# Shaping a nanobody against a Bacteroidales transcriptional regulator

The target was an anaerobic benzoate catabolism transcriptional regulator from Bacteroidales, possibly just one domain of it. The binder was a 121-residue nanobody.

Target sequence: MWREMSNPAILVEIGKRLKEYRIRNDMTQKDVAEHAGVGIDTVLRVERGDNISTLKLIAILRSLDMLENLDEFIPKPPVSPILYKKLMGKQRYRVRKR

Starting nanobody: QVQLVESGGGLVQAGGSLRLSCAASGFTFSKRRMRWYRQAPGKEREWVAAIHRSGTLTYYADSVKGRFTISRDNAKNTVYLQMNSLKPEDTAVYYCNVNMNPSLDDDDDYWGQGTQVTVSA

In silico complex, binder last:
């Protein structure tokens, strides 16, 4: 359960999974560094579970063709019925006032 | 024994095109990512392009994006580099590369002999 893990432990698990996907993609750590435009030290650190910047993490996910996983990680919130009515109301006013 | 043999280099005027080939043997080509690197005189070898074993995912250094295309033919055990809109800065020896063990602590790279590309102004 993710909920029962410390944040450092979660980072270690993320690093292990990224390493596995890298190897399944037949990629060396140098390949990831070159494709993502990050230093080799960044790739080593993330795979060990060390903290890295969010921008570097996104670059690494892109190099592994894993950006589509962001939809499961941070799915779009549903539009609330109240907010939807407000947005469509404003949209109709804009269209008519063109 | 892993062998990579590049061909297709030559002299070309700026704005021209060349197609490099790399014939591979001694390993299961269809299971491996293939790469092109280049080395200009007095400079370190630099990555140019890579292609996933399926041929459907390709990757390029910023300096060549939109001008170079990597492709592969798994039936012929061959990887290609189509180079368009060539610039004098593209002058280098071009190397085909495969890594046979992508684990964290293993650098099991194999290189071809290289093929010279010269782009005149």

Residues are numbered sequentially along each chain, not by an antibody scheme. The site on the target ran from the helical residues R22 to N25, through a loop formed by D26, M27 and T28, into a helix carrying Q29, K30, D31, E34 and H35. S63 and D65, from later in the chain, completed it.

Each step applied one or two mutations to the best design so far, called the parent. Every structure here, and every gain, loss or tie in binding, was computed rather than measured.

## CDR3 and CDR1 at the target loop

Step 1 introduced P102I in CDR3. The proline packed against target D26, M27 and T28, and its backbone made a hydrogen bond to target R22. The sequence containing P102I was predicted to bind more loosely, and it was dropped. No reliable pose emerged for it. Proline restricts its own backbone, so it may have held CDR3 in a shape that isoleucine could not maintain.

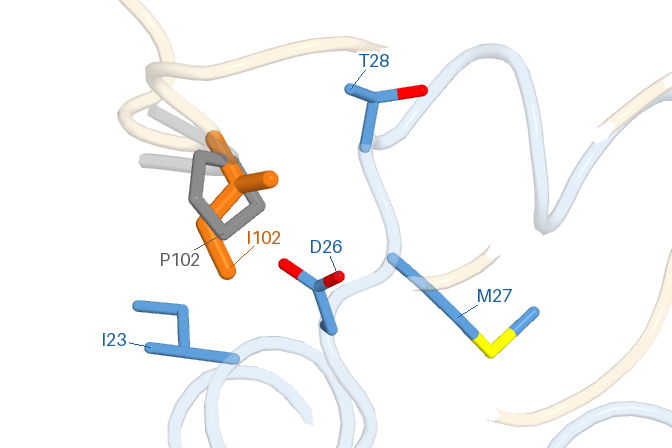
P102I beside target I23, D26, M27 and T28, with the old side chain in gray, the new one in orange and the target's residues in blue. Here and below, any dashes link polar atoms that lie close in one sampled model; the text follows the consensus of the predictions, so the two can differ.

Step 2 combined R32Y/L104M. In CDR1, R32 formed a salt bridge with target D26, while L104 in CDR3 had no lasting contact with the target. Set against the parent, the variant was far inferior in predicted binding and was discarded. It could not be placed on the target with confidence. Tyrosine lacks the charge needed for the salt bridge, a plausible cause, although the methionine may also have contributed.

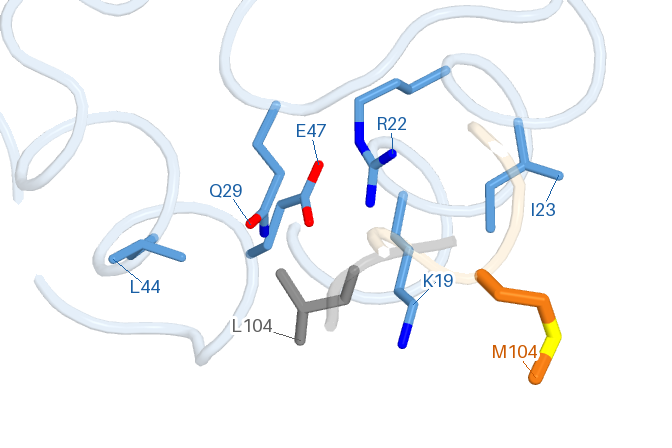
L104M, overlaid on the parent's pose, near target residues including R22, I23 and Q29.

Step 3 made R32L alone, replacing the same partner of target D26. Predicted binding with R32L worsened, and the parent stayed. Again the pose was uncertain. This single mutation showed that the arginine mattered in its own right, probably because a hydrocarbon side chain offers nothing to a carboxylate.

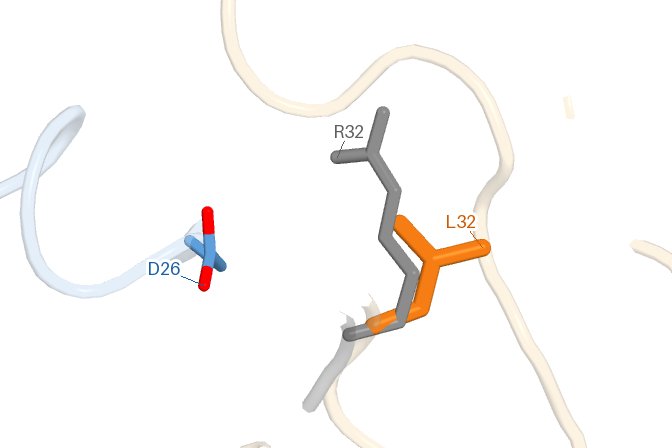
R32L and target D26.

## CDR2 and CDR3 around the rim

Step 4 tested R53L/Y59F on the CDR2 side. R53 donated a hydrogen bond to the backbone of target R24, and Y59 lay against target H35. Computed binding went down, so neither mutation was kept. L53 merely grazed target D26, whereas F59 still met H35 and also packed against target S63. With the ring packing preserved, the lost hydrogen bond at 53 was the likelier cause, though the pair did not separate the two effects.

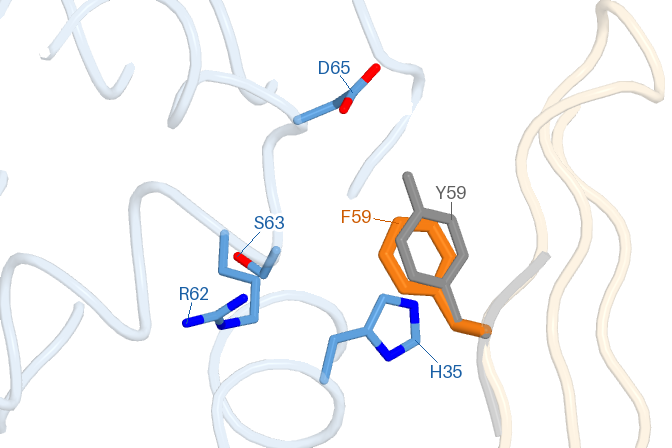
Y59F among target H35, R62, S63 and D65.

Step 5 paired L57I/S103G. L57 rested on target D65, and S103 brushed target R22 and I23. After these mutations, the nanobody was expected to bind about as before, and the parent was retained. I57 still rested on D65, G103 stayed in light contact with I23, and the nanobody's Y59 gained a hydrogen bond to the backbone of target S63. Exchanging leucine for its isomer and removing a small, lightly engaged side chain apparently disturbed little.

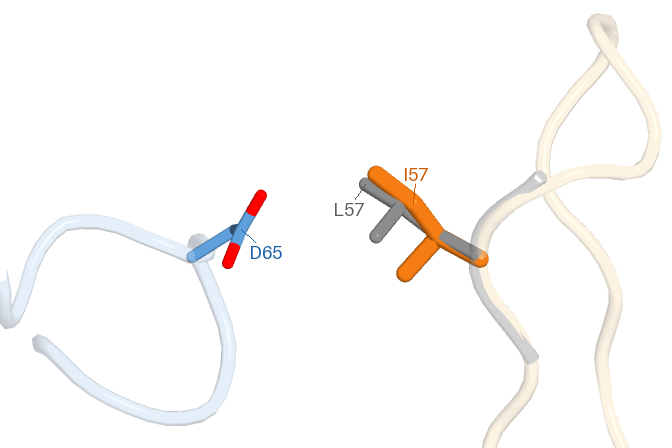
L57I beside target D65.

Step 6 brought M100L/D105N into CDR3, where neither original residue made a consistent contact with the target. The variant's predicted engagement intensified, and it became the parent. L100 still had no regular partner, but N105 packed against target Q29 and hydrogen-bonded to both its side chain and its backbone. An amide can donate hydrogen bonds as well as accept them, while a charged aspartate can only accept. That made D105N an attractive explanation, but an effect of L100 on the loop could not be excluded.

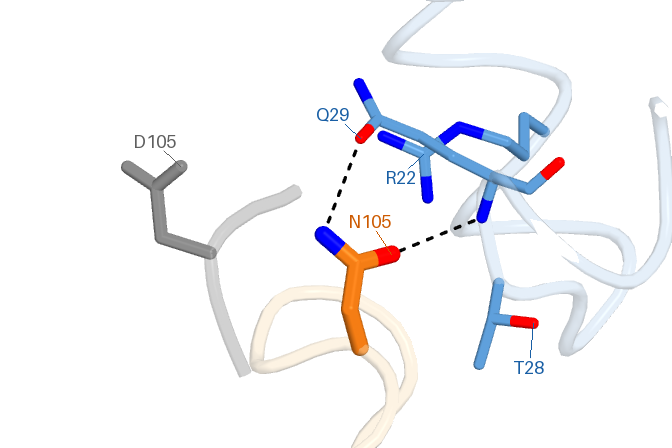
D105N near target R22, T28 and Q29, with the earlier nanobody overlaid on the variant's pose.

## The target face from D26 to H35

Step 7 changed neighbouring CDR1 residues with R32F/R33M. R32 supplied the salt bridge to target D26. In the current parent, R33 packed against target D26 and M27, bonded to D26 through its own backbone, and made a hydrogen bond to the backbone of target N25. The sequence containing R32F/R33M bound more loosely in the prediction and was set aside.

F32 only skimmed D26. M33 kept the backbone bond and the packing and reached target H35, but lost the bond to N25. The missing salt bridge fitted the earlier results at 32, leaving the methionine's own effect unknown.

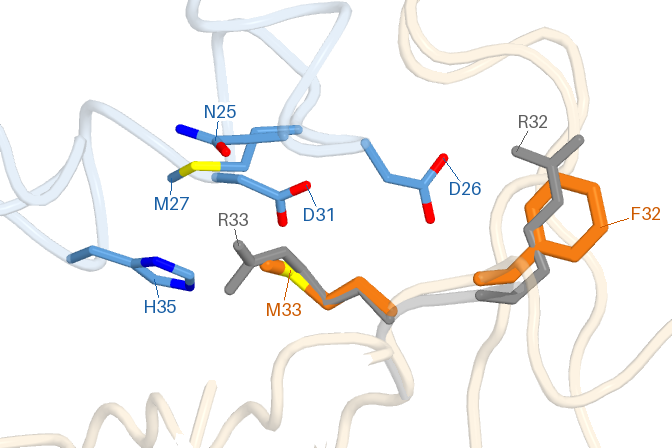
R32F/R33M with target N25, D26, M27, D31 and H35.

Step 8 introduced N99T/P102G in CDR3. N99 packed against target T28, while P102 lay across target I23, D26, M27 and T28 and made its backbone bond to R22. Compared with the parent, the variant's modelled binding was far inferior, and it was rejected. No dependable pose was found. Glycine removes both the packing surface and the rigidity of proline, which may have unsettled the loop, although N99T could have shared the blame.

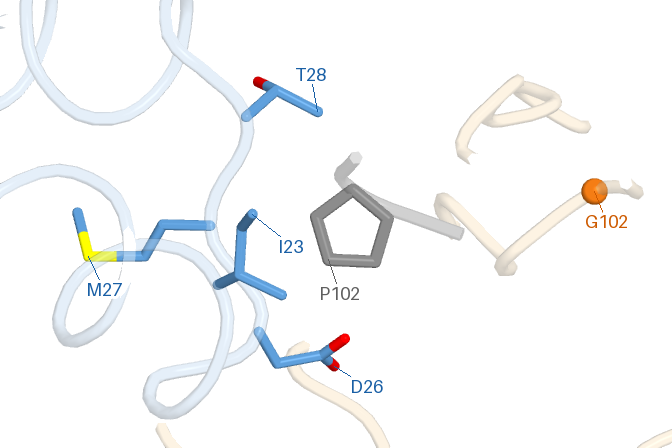
P102G, overlaid on the parent's pose, with target I23, D26, M27 and T28.

Step 9 tested Y59D, at the tyrosine that leaned on target H35. Binding with Y59D was predicted to worsen, and the tyrosine stayed. D59 still packed against H35 and now hydrogen-bonded to it. Elsewhere, the nanobody's R33 gained a salt bridge to target D31 and lost its bond to N25. The new polar contacts did not translate into a better design. Perhaps they failed to repay the loss of a broad ring, or the aspartate sat poorly near the target's acidic residues.

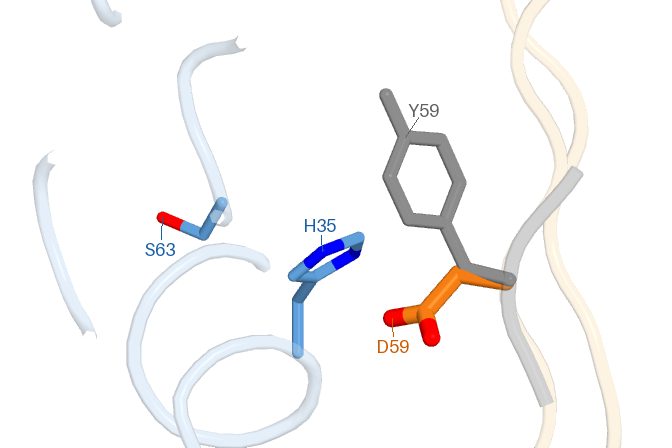
Y59D with target H35 and S63.

Step 10 made R35H in CDR1. The arginine packed against target D31 and formed a salt bridge with it. Computed binding went down sharply, and the mutation was abandoned. The variant had no trustworthy pose. Histidine is shorter than arginine and mostly uncharged at neutral pH, so it probably supplied neither the reach nor the charge that D31 called for.

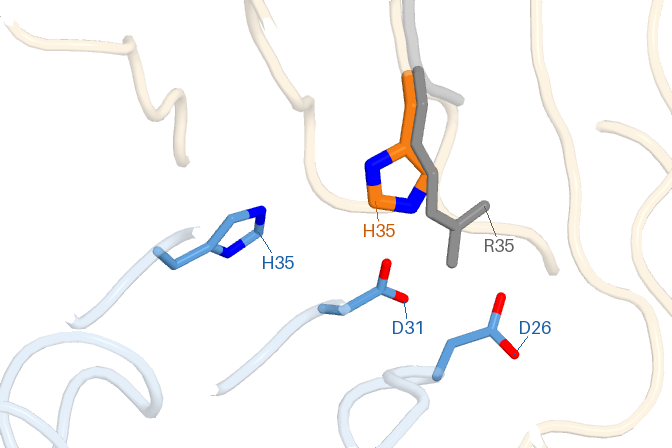
R35H near target D26, D31 and H35.

Step 11 introduced K31L, at a CDR1 lysine that only grazed target D26. After K31L, the nanobody was expected to bind much as before, and the parent was unchanged. The leucine was just as marginally involved. Unlike the charge next door at 32, this one seemed too peripheral to matter.

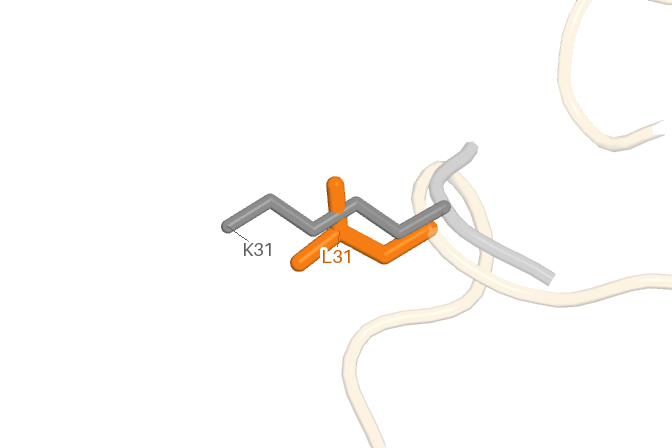
A close view of K31L, with no target residue near enough to be drawn.

Step 12 made R33K. The arginine still had its packing on target D26 and M27, its backbone bond to D26 and its bond to the backbone of N25. The variant's engagement with the target strengthened in the prediction, and it became the parent.

K33 gave up the N25 bond but kept the other contacts, added packing against target D31 and H35, and hydrogen-bonded to H35. The framework residue Y37 also came to rest on target K30. Lysine's slimmer tip may have fitted better against this helix while keeping a positive charge near the aspartates. Methionine had also reached H35, but without a hydrogen bond and in company with R32F.

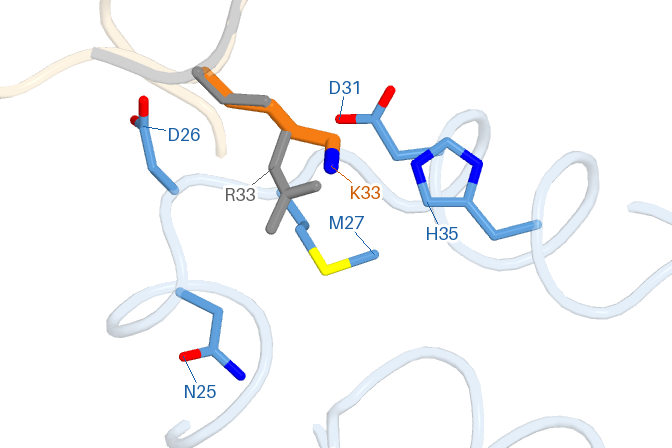
R33K among target N25, D26, M27, D31 and H35.

## The CDR loops along R22 to T28

Step 13 tested R53Q, at the CDR2 arginine that bonded to the backbone of target R24. The sequence containing R53Q was computed to bind more loosely and was not kept. Q53 made only glancing contact with target R24, N25 and D26. Glutamine can donate hydrogen bonds, yet like leucine it did not reproduce this one. Arginine's length and charge probably suited the exposed carbonyl at the end of the target helix.

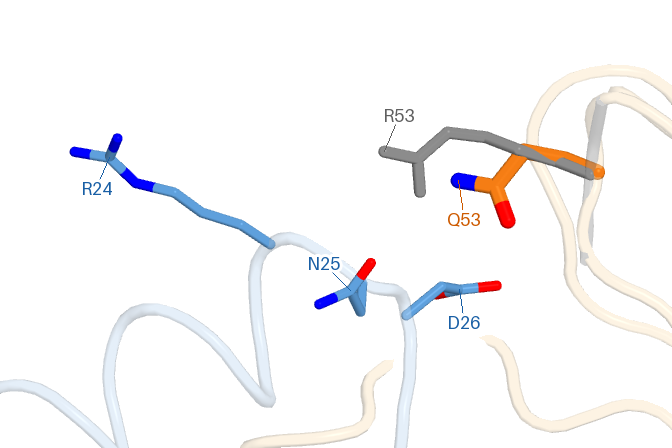
R53Q with target R24, N25 and D26.

Step 14 made H52N in CDR2, where the histidine lightly brushed target N25. Set against the parent, the variant proved superior in predicted binding and replaced it. N52 had no persistent contact with the target, so the contacts did not explain the gain. The smaller side chain may have eased crowding or favoured a useful loop shape.

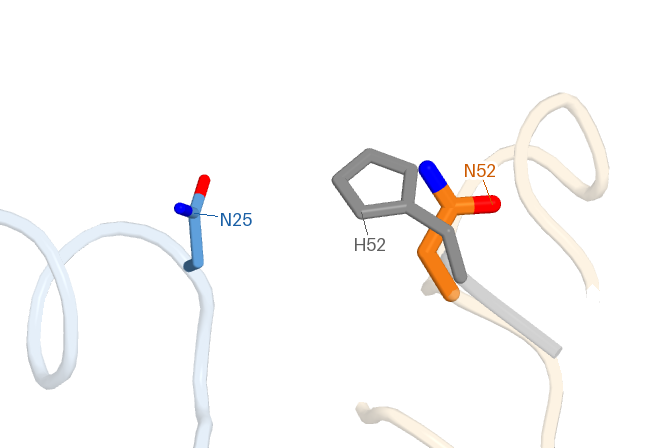
H52N and target N25.

Step 15 introduced K31R, at the lysine on the fringe of target D26. Predicted binding with K31R held, and the parent stayed. R31 also just grazed D26, and the nanobody's P102 picked up packing against target I23. With lysine, leucine and arginine all behaving alike, position 31 appeared to contribute little.

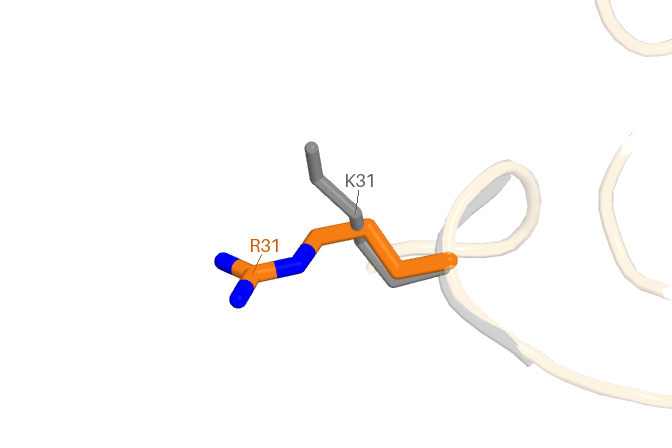
A close view of K31R, with no target residue near enough to be drawn.

Step 16 combined N99M/P102L. N99 lay against target T28, and P102 covered target D26, M27 and T28 while its backbone bonded to R22. Modelled binding went down steeply, and both mutations were discarded. The pose could not be established. Every variant lacking the proline had now fared worse, whether its replacement was tiny or bulky, which suggested a need for proline's particular geometry. N99 was never changed alone, so its importance remained open.

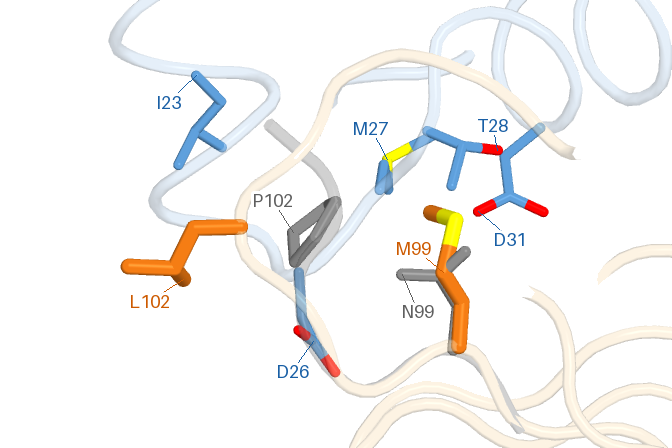
N99M/P102L, overlaid on the parent's pose, with target I23, D26, M27, T28 and D31.

## The resulting complex

The best design was the parent established in step 14, carrying R33K/H52N/M100L/D105N. It was predicted to bind far better than the starting nanobody, and its interface was modelled with confidence.

Final nanobody: QVQLVESGGGLVQAGGSLRLSCAASGFTFSKRKMRWYRQAPGKEREWVAAINRSGTLTYYADSVKGRFTISRDNAKNTVYLQMNSLKPEDTAVYYCNVNLNPSLNDDDDYWGQGTQVTVSA

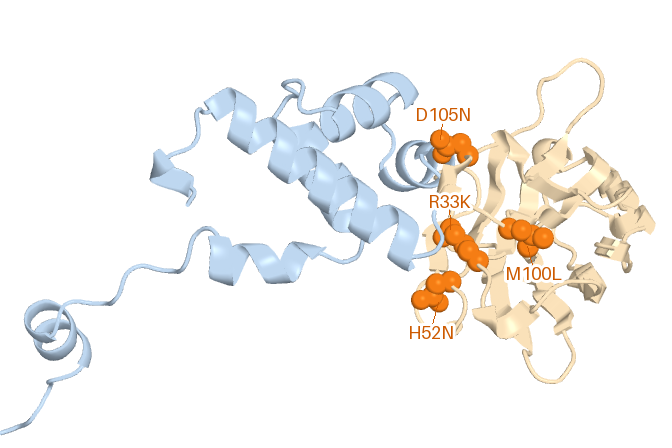
The whole final complex, with the target in pale blue, the nanobody in pale orange and the side chains that differ from the start as orange spheres.

## What this target wants from a binder

The predictions favoured long, positively charged side chains facing the target's aspartates: R32 for D26 and R35 for D31. They also favoured arginine at 53, reaching the backbone of target R24, and lysine over arginine at 33, lying along target D26, M27, D31 and H35. In CDR3 they favoured proline at 102 against the target's D26 to T28 loop, with N99 beside target T28. Asparagine at 105, bonded to target Q29, was favoured together with L100.

On the other side of the interface, tyrosine at 59 suited target H35 better than aspartate did, and asparagine was preferred to histidine at 52 for reasons that remained unclear. The framework residues Y37 and W47 covered target K30, E34 and H35 between them, but were never varied. Position 31 tolerated both substitutions tried, and positions 57 and 103 tolerated a modest joint change.

The changes to avoid, on these predictions, were removing the charge at 32 or 35, shortening the arginine at 53, putting an acid in place of the ring at 59, and replacing the proline at 102.